Substitutions in a nanobody against a core-binding domain protein

The target was a core-binding (CB) domain-containing protein: MENFNIQLKSYIQFCQTQKCLDAKTICAYNIDISQFARHINCSELDDITSKHIESYIAHLHSSYKPKSAKRKIASLKAFFHYCEFKEIINKNPFDKVEIRFREPITLPKTISLQTLEIFFNYNL

The starting nanobody, numbered sequentially along its chain, was: QVQLQESGGGLVQAGGSLRLSCAASGNIDSLYVAGWYRQAPGKEREFVAAIILSGSTSYADSVKGRFTISRDNAKNTVYLQMNSLKPEDTAVYYCASGLYGYWGQGTQVTVSS

This is the structural model for those sequences.
């Protein structure tokens, strides 16, 4: 039975040694994944379901600005991908979660959704 | 349970120096990745510095060349040496542990002009 905190430490070490991520990014990942672990109050990775992920995503959107919520969701997705890749878990809880951040949450620098809507409405 | 204790804050004149400490207690090495963040009144908490197990470091642009993060693994302690302090460095400084999302209580740093 795998302990969440043991696997988080292993993931952070993997990021340090195998992915060559910088210290700021690794520190941010560690904070984000630790916040999730505390929120769900679940010590076992095998017990984490897509419902836990969906509930946490809703929590993040209610508690954080969109940019921060997107970053925190991405940190979690990367962690569970690692757990699946290393065969620590059999099934990734993100597999059946609607992925809202596949679309940019932040608007493009040069063209915004508001700008596109204005152009569309103007030409109608 | 792991506890983090920040210390070393205080009032200092611009151009001065302070050394912050973050000591972890408990039986768990919670400092395998550690960082410092700060929050000025009315502002969001911002990144200052981080150190990972290899000794590799990262700094916010606003503190590069003035601040140095270091770690003493034997003491389970992370330090932030702050030199050439500016009024803009005034904030509550928080130590962040990698384990369980622990934050310390914060230590006030006030830099007078």
């Amino acid at each position: 039975m795998e302990n969440f905190n043991i696997q988080l430490k292993s993931y952070i070490q993997f990021c340090q040694t195998q992915k060559c991520l910088d210290a700021k990014t690794i520190c941010a990942y560690n904070i984000d994944i630790s916040q999730f672990a505390r929120h769900i109050n679940c010590s076992e990775l095998d017990d984490i379901t897509s419902k836990h992920i969906e509930s946490y995503i809703a929590h993040l959107h209610s508690s954080y600005k969109p940019k921060s919520a997107k970053r925190k969701i991405a940190s979690l997705k990367a962690f569970f991908h690692y757990c699946e890749f290393k065969e620590i878990i059999n099934k990734n809880p993100f597999d059946k979660v609607e992925i809202r951040f596949r679309e940019p949450i932040t608007l493009p620098k040069t063209i915004s959704l508001q700008t596109l809507e204005i152009f569309f409405n103007y030409n109608l | 349970q792991v506890q983090l204790q920040e210390s070393g804050g205080g009032l200092v004149q611009a151009g001065g120096s302070l050394r912050l400490s973050c000591a972890a207690s408990g039986n768990i090495d919670s400092l395998y990745v550690a960082g410092w963040y700060r929050q000025a009144p009315g502002k969001e908490r911002e990144f200052v510095a981080a150190i990972i197990l290899s000794g590799s470091t990262s700094y916010a642009d606003s503190v590069k060349g003035r601040f140095t993060i270091s770690r003493d693994n034997a003491k389970n302690t992370v330090y932030l040496q702050m030199n050439s302090l500016k009024p803009e460095d005034t904030a509550v400084y928080y130590c962040a542990s990698g384990l369980y999302g622990y934050w310390g209580q914060g230590t006030q740093v006030t830099v007078s002009s």

All structures and binding outcomes here were computed predictions, not measurements.

Trial 1 made S54R in CDR2 of the starting design, the initial reference. Ser54 only grazed target Gln16. Predicted binding was essentially unchanged, and the substitution was not kept. Arg54 made no more of Gln16 than serine had, suggesting a peripheral position. Elsewhere, binder Asp29 replaced Tyr32 against target Lys9, and Tyr32 lost its hydrogen bond to target Asn30.

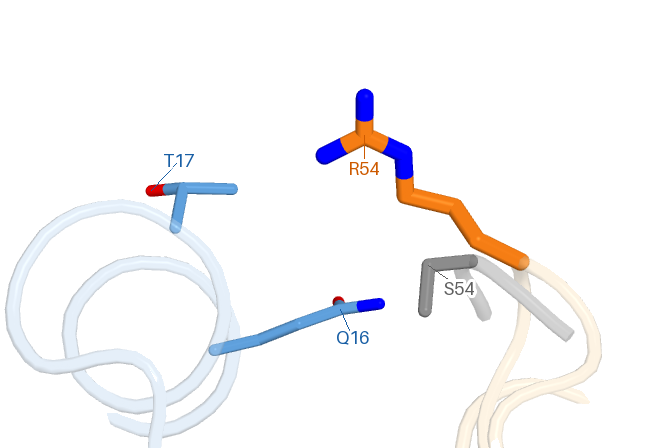
S54R, with the old side chain in gray, the new one in orange, and target Gln16 and Thr17 in blue. These views use one predicted model apiece and draw its polar contacts as dashes; the text goes by what most predictions agree on, which may be fewer bonds.

Trial 2 introduced G98S/G101L in CDR3. The Gly98 backbone hydrogen-bonded to target Asn30 and Ser34, while Gly101 brushed Ser34. The pair was predicted to impair binding and was dropped. Leu101 lay against target Ser34, Gln35 and Arg38, with a backbone hydrogen bond to Arg38, but Ser98 lost both of glycine's bonds. A side chain at 98 may have hindered the backbone's close approach, although the bulk of leucine could also have mattered.

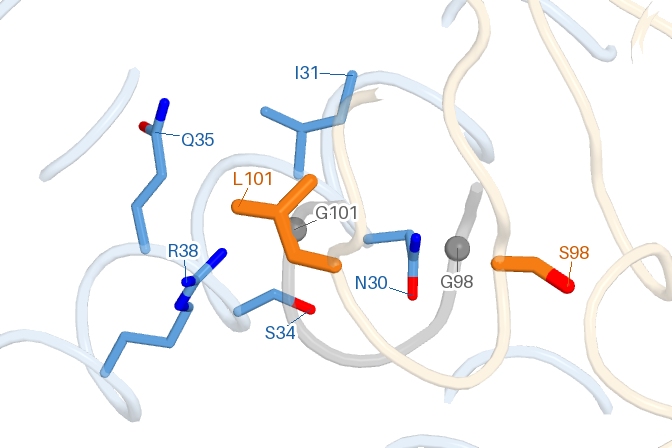
G98S/G101L with target Asn30, Ile31, Ser34, Gln35 and Arg38.

Trial 3 tested L99V/G101A, also in CDR3. Leu99 rested on target Asn5, and Gly101 had only its faint contact with Ser34. Predicted binding improved, and this design became the reference. Val99 scarcely reached Asn5, while Ala101 gained packing against target Ile31. The added methyl group probably helped cover this hydrophobic side chain, though this trial did not separate the two substitutions.

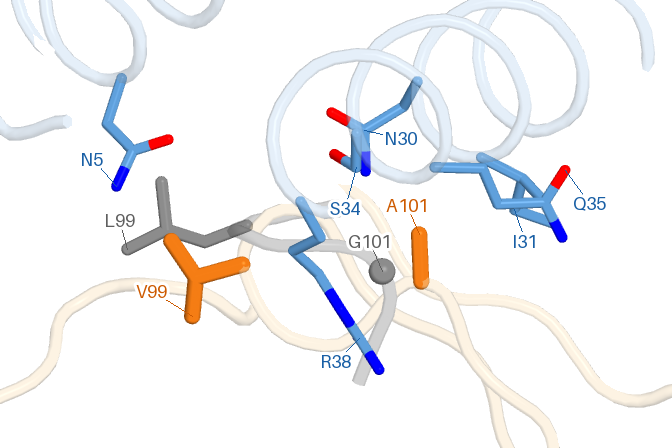
L99V/G101A with target Asn5, Asn30, Ile31 and Ser34.

Trial 4 combined G35P/S58D. Gly35 in CDR1 lightly touched target Cys27. Ser58 in CDR2 sat against target Ala23 and Lys24 and hydrogen-bonded to the backbone of both. Predicted binding was greatly reduced, so the reference stood. Asp58 kept only the bond to Lys24 and brought its negative charge close to target Asp22. Pro35 packed against Cys27, while binder Tyr37 lost that contact. Charge repulsion was a plausible cause, as was distortion of the binder's backbone by proline.

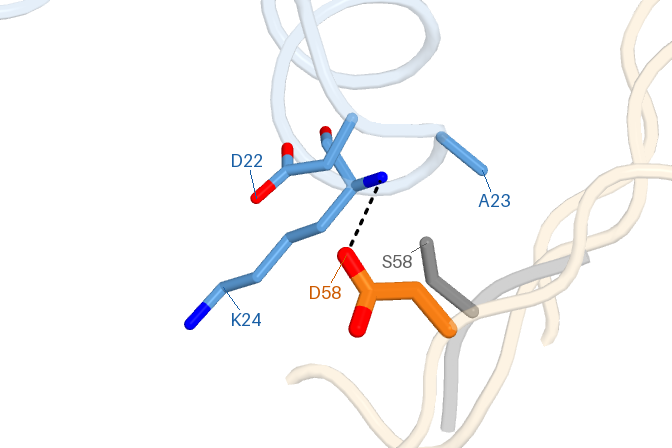
S58D with target Asp22, Ala23 and Lys24.

Trial 5 made A50G/S54I in CDR2. Ala50 nestled against target Ala23 and Cys27, and Ser54 skimmed Gln16. These substitutions were predicted to impair binding and were not retained. Gly50 kept little of alanine's contact, binder Tyr37 again came away from Cys27, and Ile54 remained marginal. Removing the methyl group at 50 probably left the surface around Cys27 underpacked.

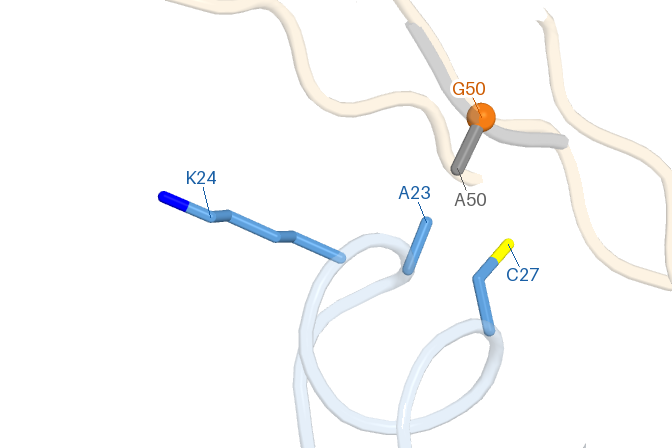
A50G with target Ala23, Lys24 and Cys27.

Trial 6 changed neighboring CDR2 residues with T57Y/S58T. Thr57 had slight contact with target Ala23, while Ser58 bonded to the backbone of Ala23 and Lys24. Predicted binding was reduced, leaving the reference in place. Tyr57 added no real contact. Thr58 still leaned on Lys24 but lost both hydrogen bonds and the packing against Ala23, although binder Val99 gained contact with target Asn5. Threonine's branching may have kept its hydroxyl from sitting where serine's had.

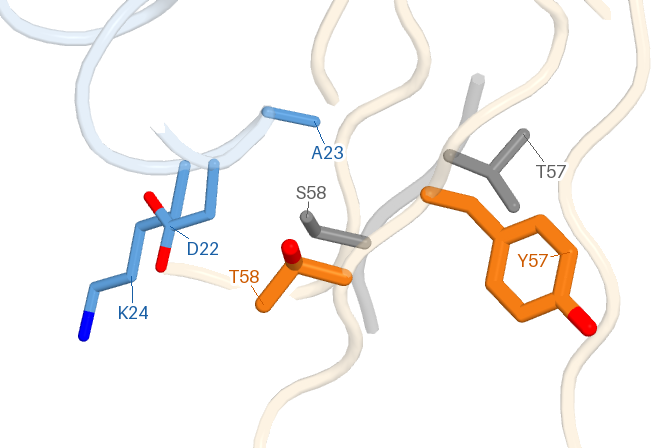
T57Y/S58T with target Asp22, Ala23 and Lys24.

Trial 7 applied A50Y/V99L. Ala50 contacted target Ala23 and Cys27, and Val99 just reached Asn5. The variant was predicted to impair binding severely and was discarded. It could not be placed reliably on the target, so its contacts were unknown. Because the starting design had accommodated Leu99, the likelier cause was an aromatic ring at 50 in a space suited to a methyl group.

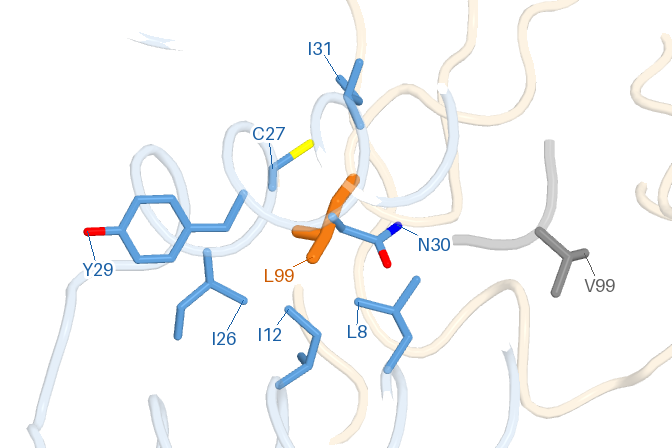
V99L, overlaid on the reference pose, with target Leu8, Ile12, Ile26 and Asn30.

Trial 8 made Y32F in CDR1, removing the hydroxyl from a tyrosine that lay against target Lys9. There was little change in predicted binding, and Tyr32 stayed. Phe32 settled on target Ile12 and Gln13 instead, and binder Glu44 gained a hydrogen bond to target Ser68. The hydroxyl appeared dispensable in this design, with either ring finding a surface to cover.

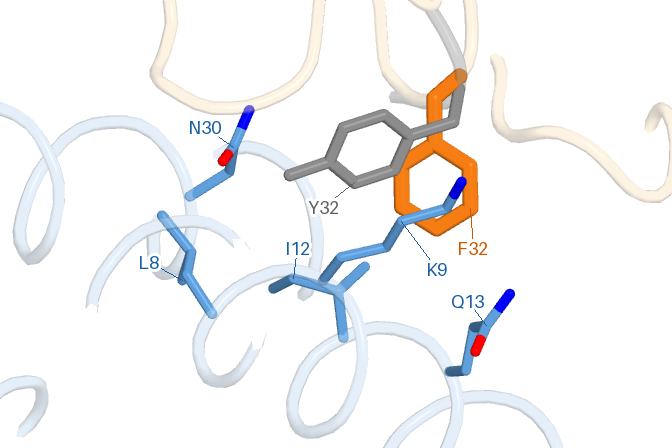
Y32F with target Lys9, Ile12, Gln13 and Asn30.

Trial 9 introduced V33K in CDR1, where valine packed against target Ile26 and Cys27. Predicted binding was sharply reduced, and the reference was kept. No dependable model of the complex emerged. As a lone substitution, this tied the loss to position 33. A long, charged lysine probably could not fit against that nonpolar patch while keeping its amino group solvated.

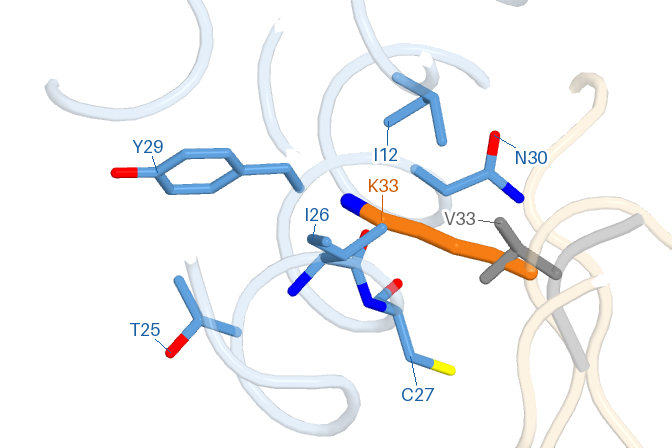
V33K, overlaid on the reference pose, with target Ile12, Ile26, Cys27 and Asn30.

Trial 10 tested A50L/I52M in CDR2. Ala50 met target Ala23 and Cys27, and Ile52 spanned target Gln16, Ala23 and Ile26. Together the changes were predicted to impair binding greatly, and neither was kept. The binder's position on the target became uncertain. Both new residues were hydrophobic, so size or shape seemed the problem, most plausibly crowding by Leu50, though Met52 may have contributed.

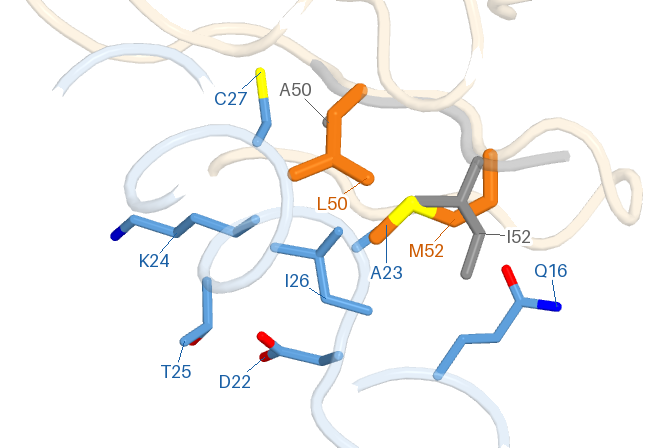
A50L/I52M, overlaid on the reference pose, with target Gln16, Ala23, Ile26 and Cys27.

Trial 11 made A101G, returning the CDR3 alanine that covered target Ile31 to glycine while keeping Val99. Predicted binding was reduced, so Ala101 remained. Gly101 lost the Ile31 packing and only brushed target Ser34 and Arg38. This isolated a benefit from alanine and supported the idea that its methyl group had contributed to the gain in trial 3.

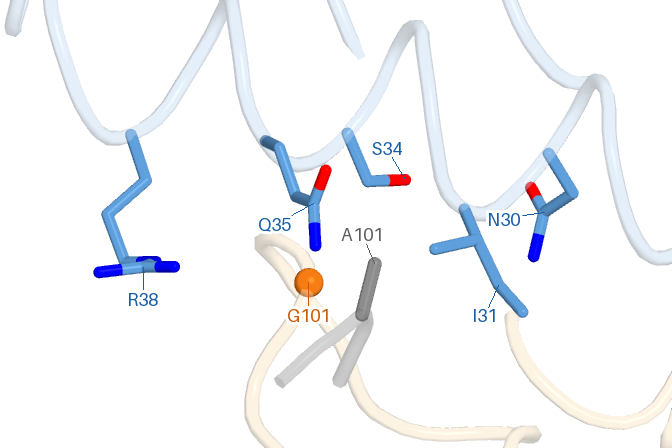
A101G with target Ile31, Ser34 and Arg38.

Trial 12 paired CDR1 and CDR3 substitutions in V33L/G98K. Val33 lay on target Ile26 and Cys27, and Gly98 in this reference touched Asn30 only lightly. A large reduction in predicted binding followed, and the pair was set aside. The modelled complex was too uncertain to read contacts from. Both positions may have had little spare room, consistent with the earlier Lys33 and Ser98 variants, but the loss could not be assigned to either.

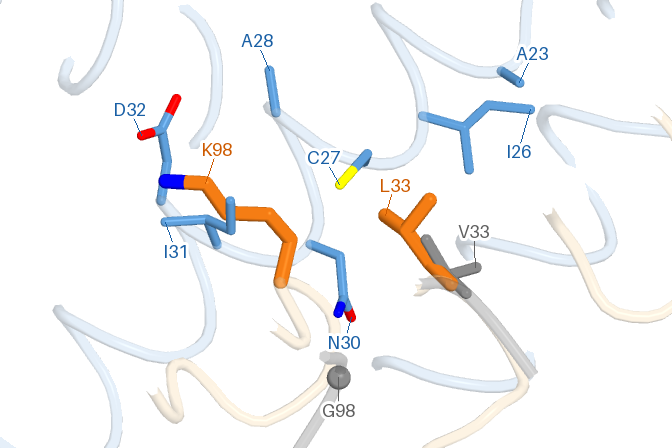
V33L/G98K, overlaid on the reference pose, with target Ile26, Cys27, Asn30 and Ile31.

Trial 13 made A50F/S97T. Ala50 fitted against target Ala23 and Cys27, whereas Ser97 in CDR3 had no consistent target contact. Predicted binding was much reduced, and the reference held. No trustworthy bound arrangement was found. As with tyrosine and leucine, phenylalanine at 50 probably crowded the target helix, although an effect of Thr97 on loop shape could not be excluded.

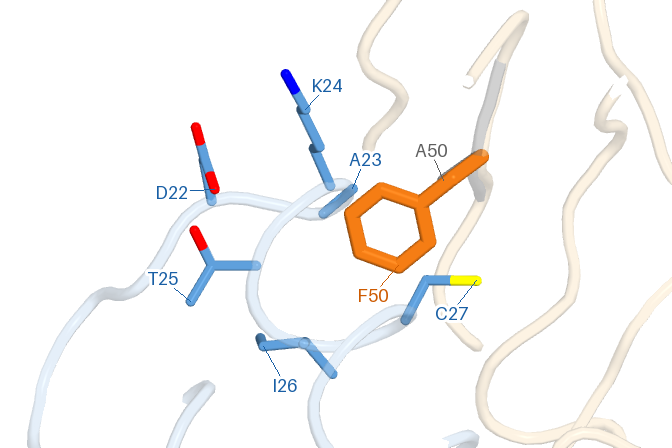
A50F, overlaid on the reference pose, with target Ala23, Lys24, Ile26 and Cys27.

Trial 14 introduced L53N in CDR2, where leucine grazed target Gln16. The substitution was predicted to improve binding and joined Val99 and Ala101 in a new reference. Asn53 also made only slight contact with Gln16, so the contacts did not explain the gain. A small polar amide may simply have suited the neighboring glutamine better than leucine did.

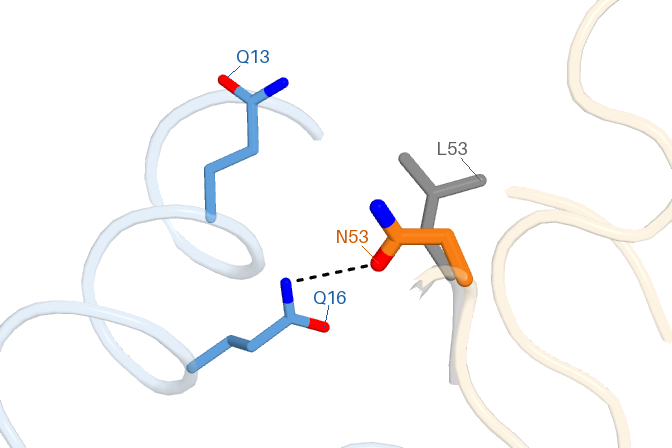
L53N with target Gln13 and Gln16.

Trial 15 combined G35R/A50G. Gly35 lay just within reach of target Cys27, and Ala50 packed against both Ala23 and Cys27. The combination was predicted to impair binding heavily and was not carried forward. It gave no reliable placement on the target. Gly50 had accompanied a smaller loss in trial 5, which suggested that a bulky, charged arginine near Cys27 did further harm.

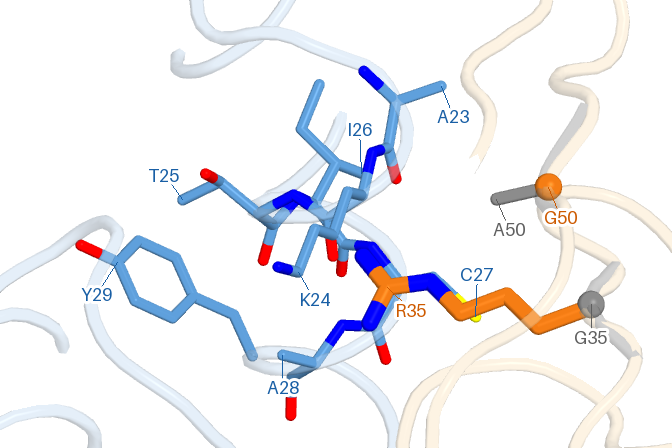
G35R/A50G, overlaid on the reference pose, with target Ala23, Lys24, Cys27 and Ala28.

Trial 16 tested S56R/Y100M. Ser56 in CDR2 skimmed target Ala23. Tyr100 in CDR3 packed against target Asn5, Leu8, Ala37 and Arg38, with backbone hydrogen bonds to Asn30 and Arg38. Predicted binding improved, and both substitutions entered the reference. Arg56 reached the backbone of target Leu21 with a new hydrogen bond. Met100 lay against target Phe4, Asn5, Ser34 and Ala37, keeping only the backbone bond to Arg38. The gain could have come from arginine's reach, from the fit of flexible methionine, or from both.

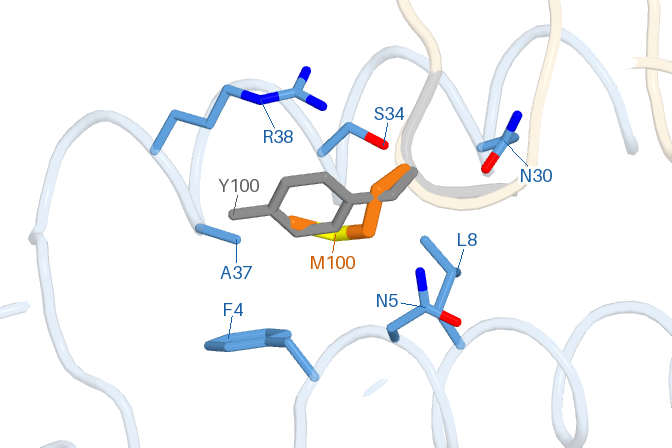
Y100M with target Phe4, Asn5, Leu8, Ser34, Ala37 and Arg38.

The best design overall carried L53N/S56R/L99V/Y100M/G101A, and its predicted binding was greatly improved over the start. Its interface was modelled with confidence and included a hydrogen bond from Asn53 to target Gln16. Its sequence was: QVQLQESGGGLVQAGGSLRLSCAASGNIDSLYVAGWYRQAPGKEREFVAAIINSGRTSYADSVKGRFTISRDNAKNTVYLQMNSLKPEDTAVYYCASGVMAYWGQGTQVTVSS

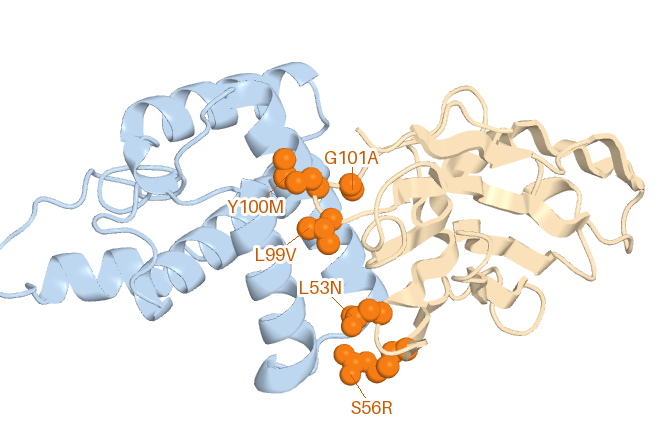
The final complex, with the target in pale blue, the binder in pale orange, and side chains that differ from the start as orange spheres.

Against this target, the predictions favored compact nonpolar side chains along the helix bearing Ala23, Ile26, Cys27 and Ile31. Binder Val33, Ala50 and Ile52 covered the first three, with Gly35 nearby, while Tyr37, Ala96, Ala101 and Trp103 gathered around Ile31. Single substitutions supported valine over lysine at 33 and alanine over glycine at 101. In CDR3, hydrophobic Val99 and Met100 extended the contact toward target Phe4, Leu8 and Ala37.

Around that center, the predictions favored well-placed polar groups: binder Ser58 and Arg56 bonding to the target backbone, Asn53 beside target Gln16, and the CDR3 backbone, including Gly98, bonding to target Asn30, Ser34 and Arg38. Binder Asp29 and Glu44, neither of which was varied, formed salt bridges with target Lys9 and Lys65, respectively. Phenylalanine at binder position 32 and arginine at 54 made little difference.

The predictions disfavored lysine at binder position 33. On the less direct evidence of paired substitutions, they also disfavored leucine at 33, either bulk or glycine at 50, proline or arginine at 35, a side chain at 98, and threonine or aspartate at 58, where an acid faced target Asp22.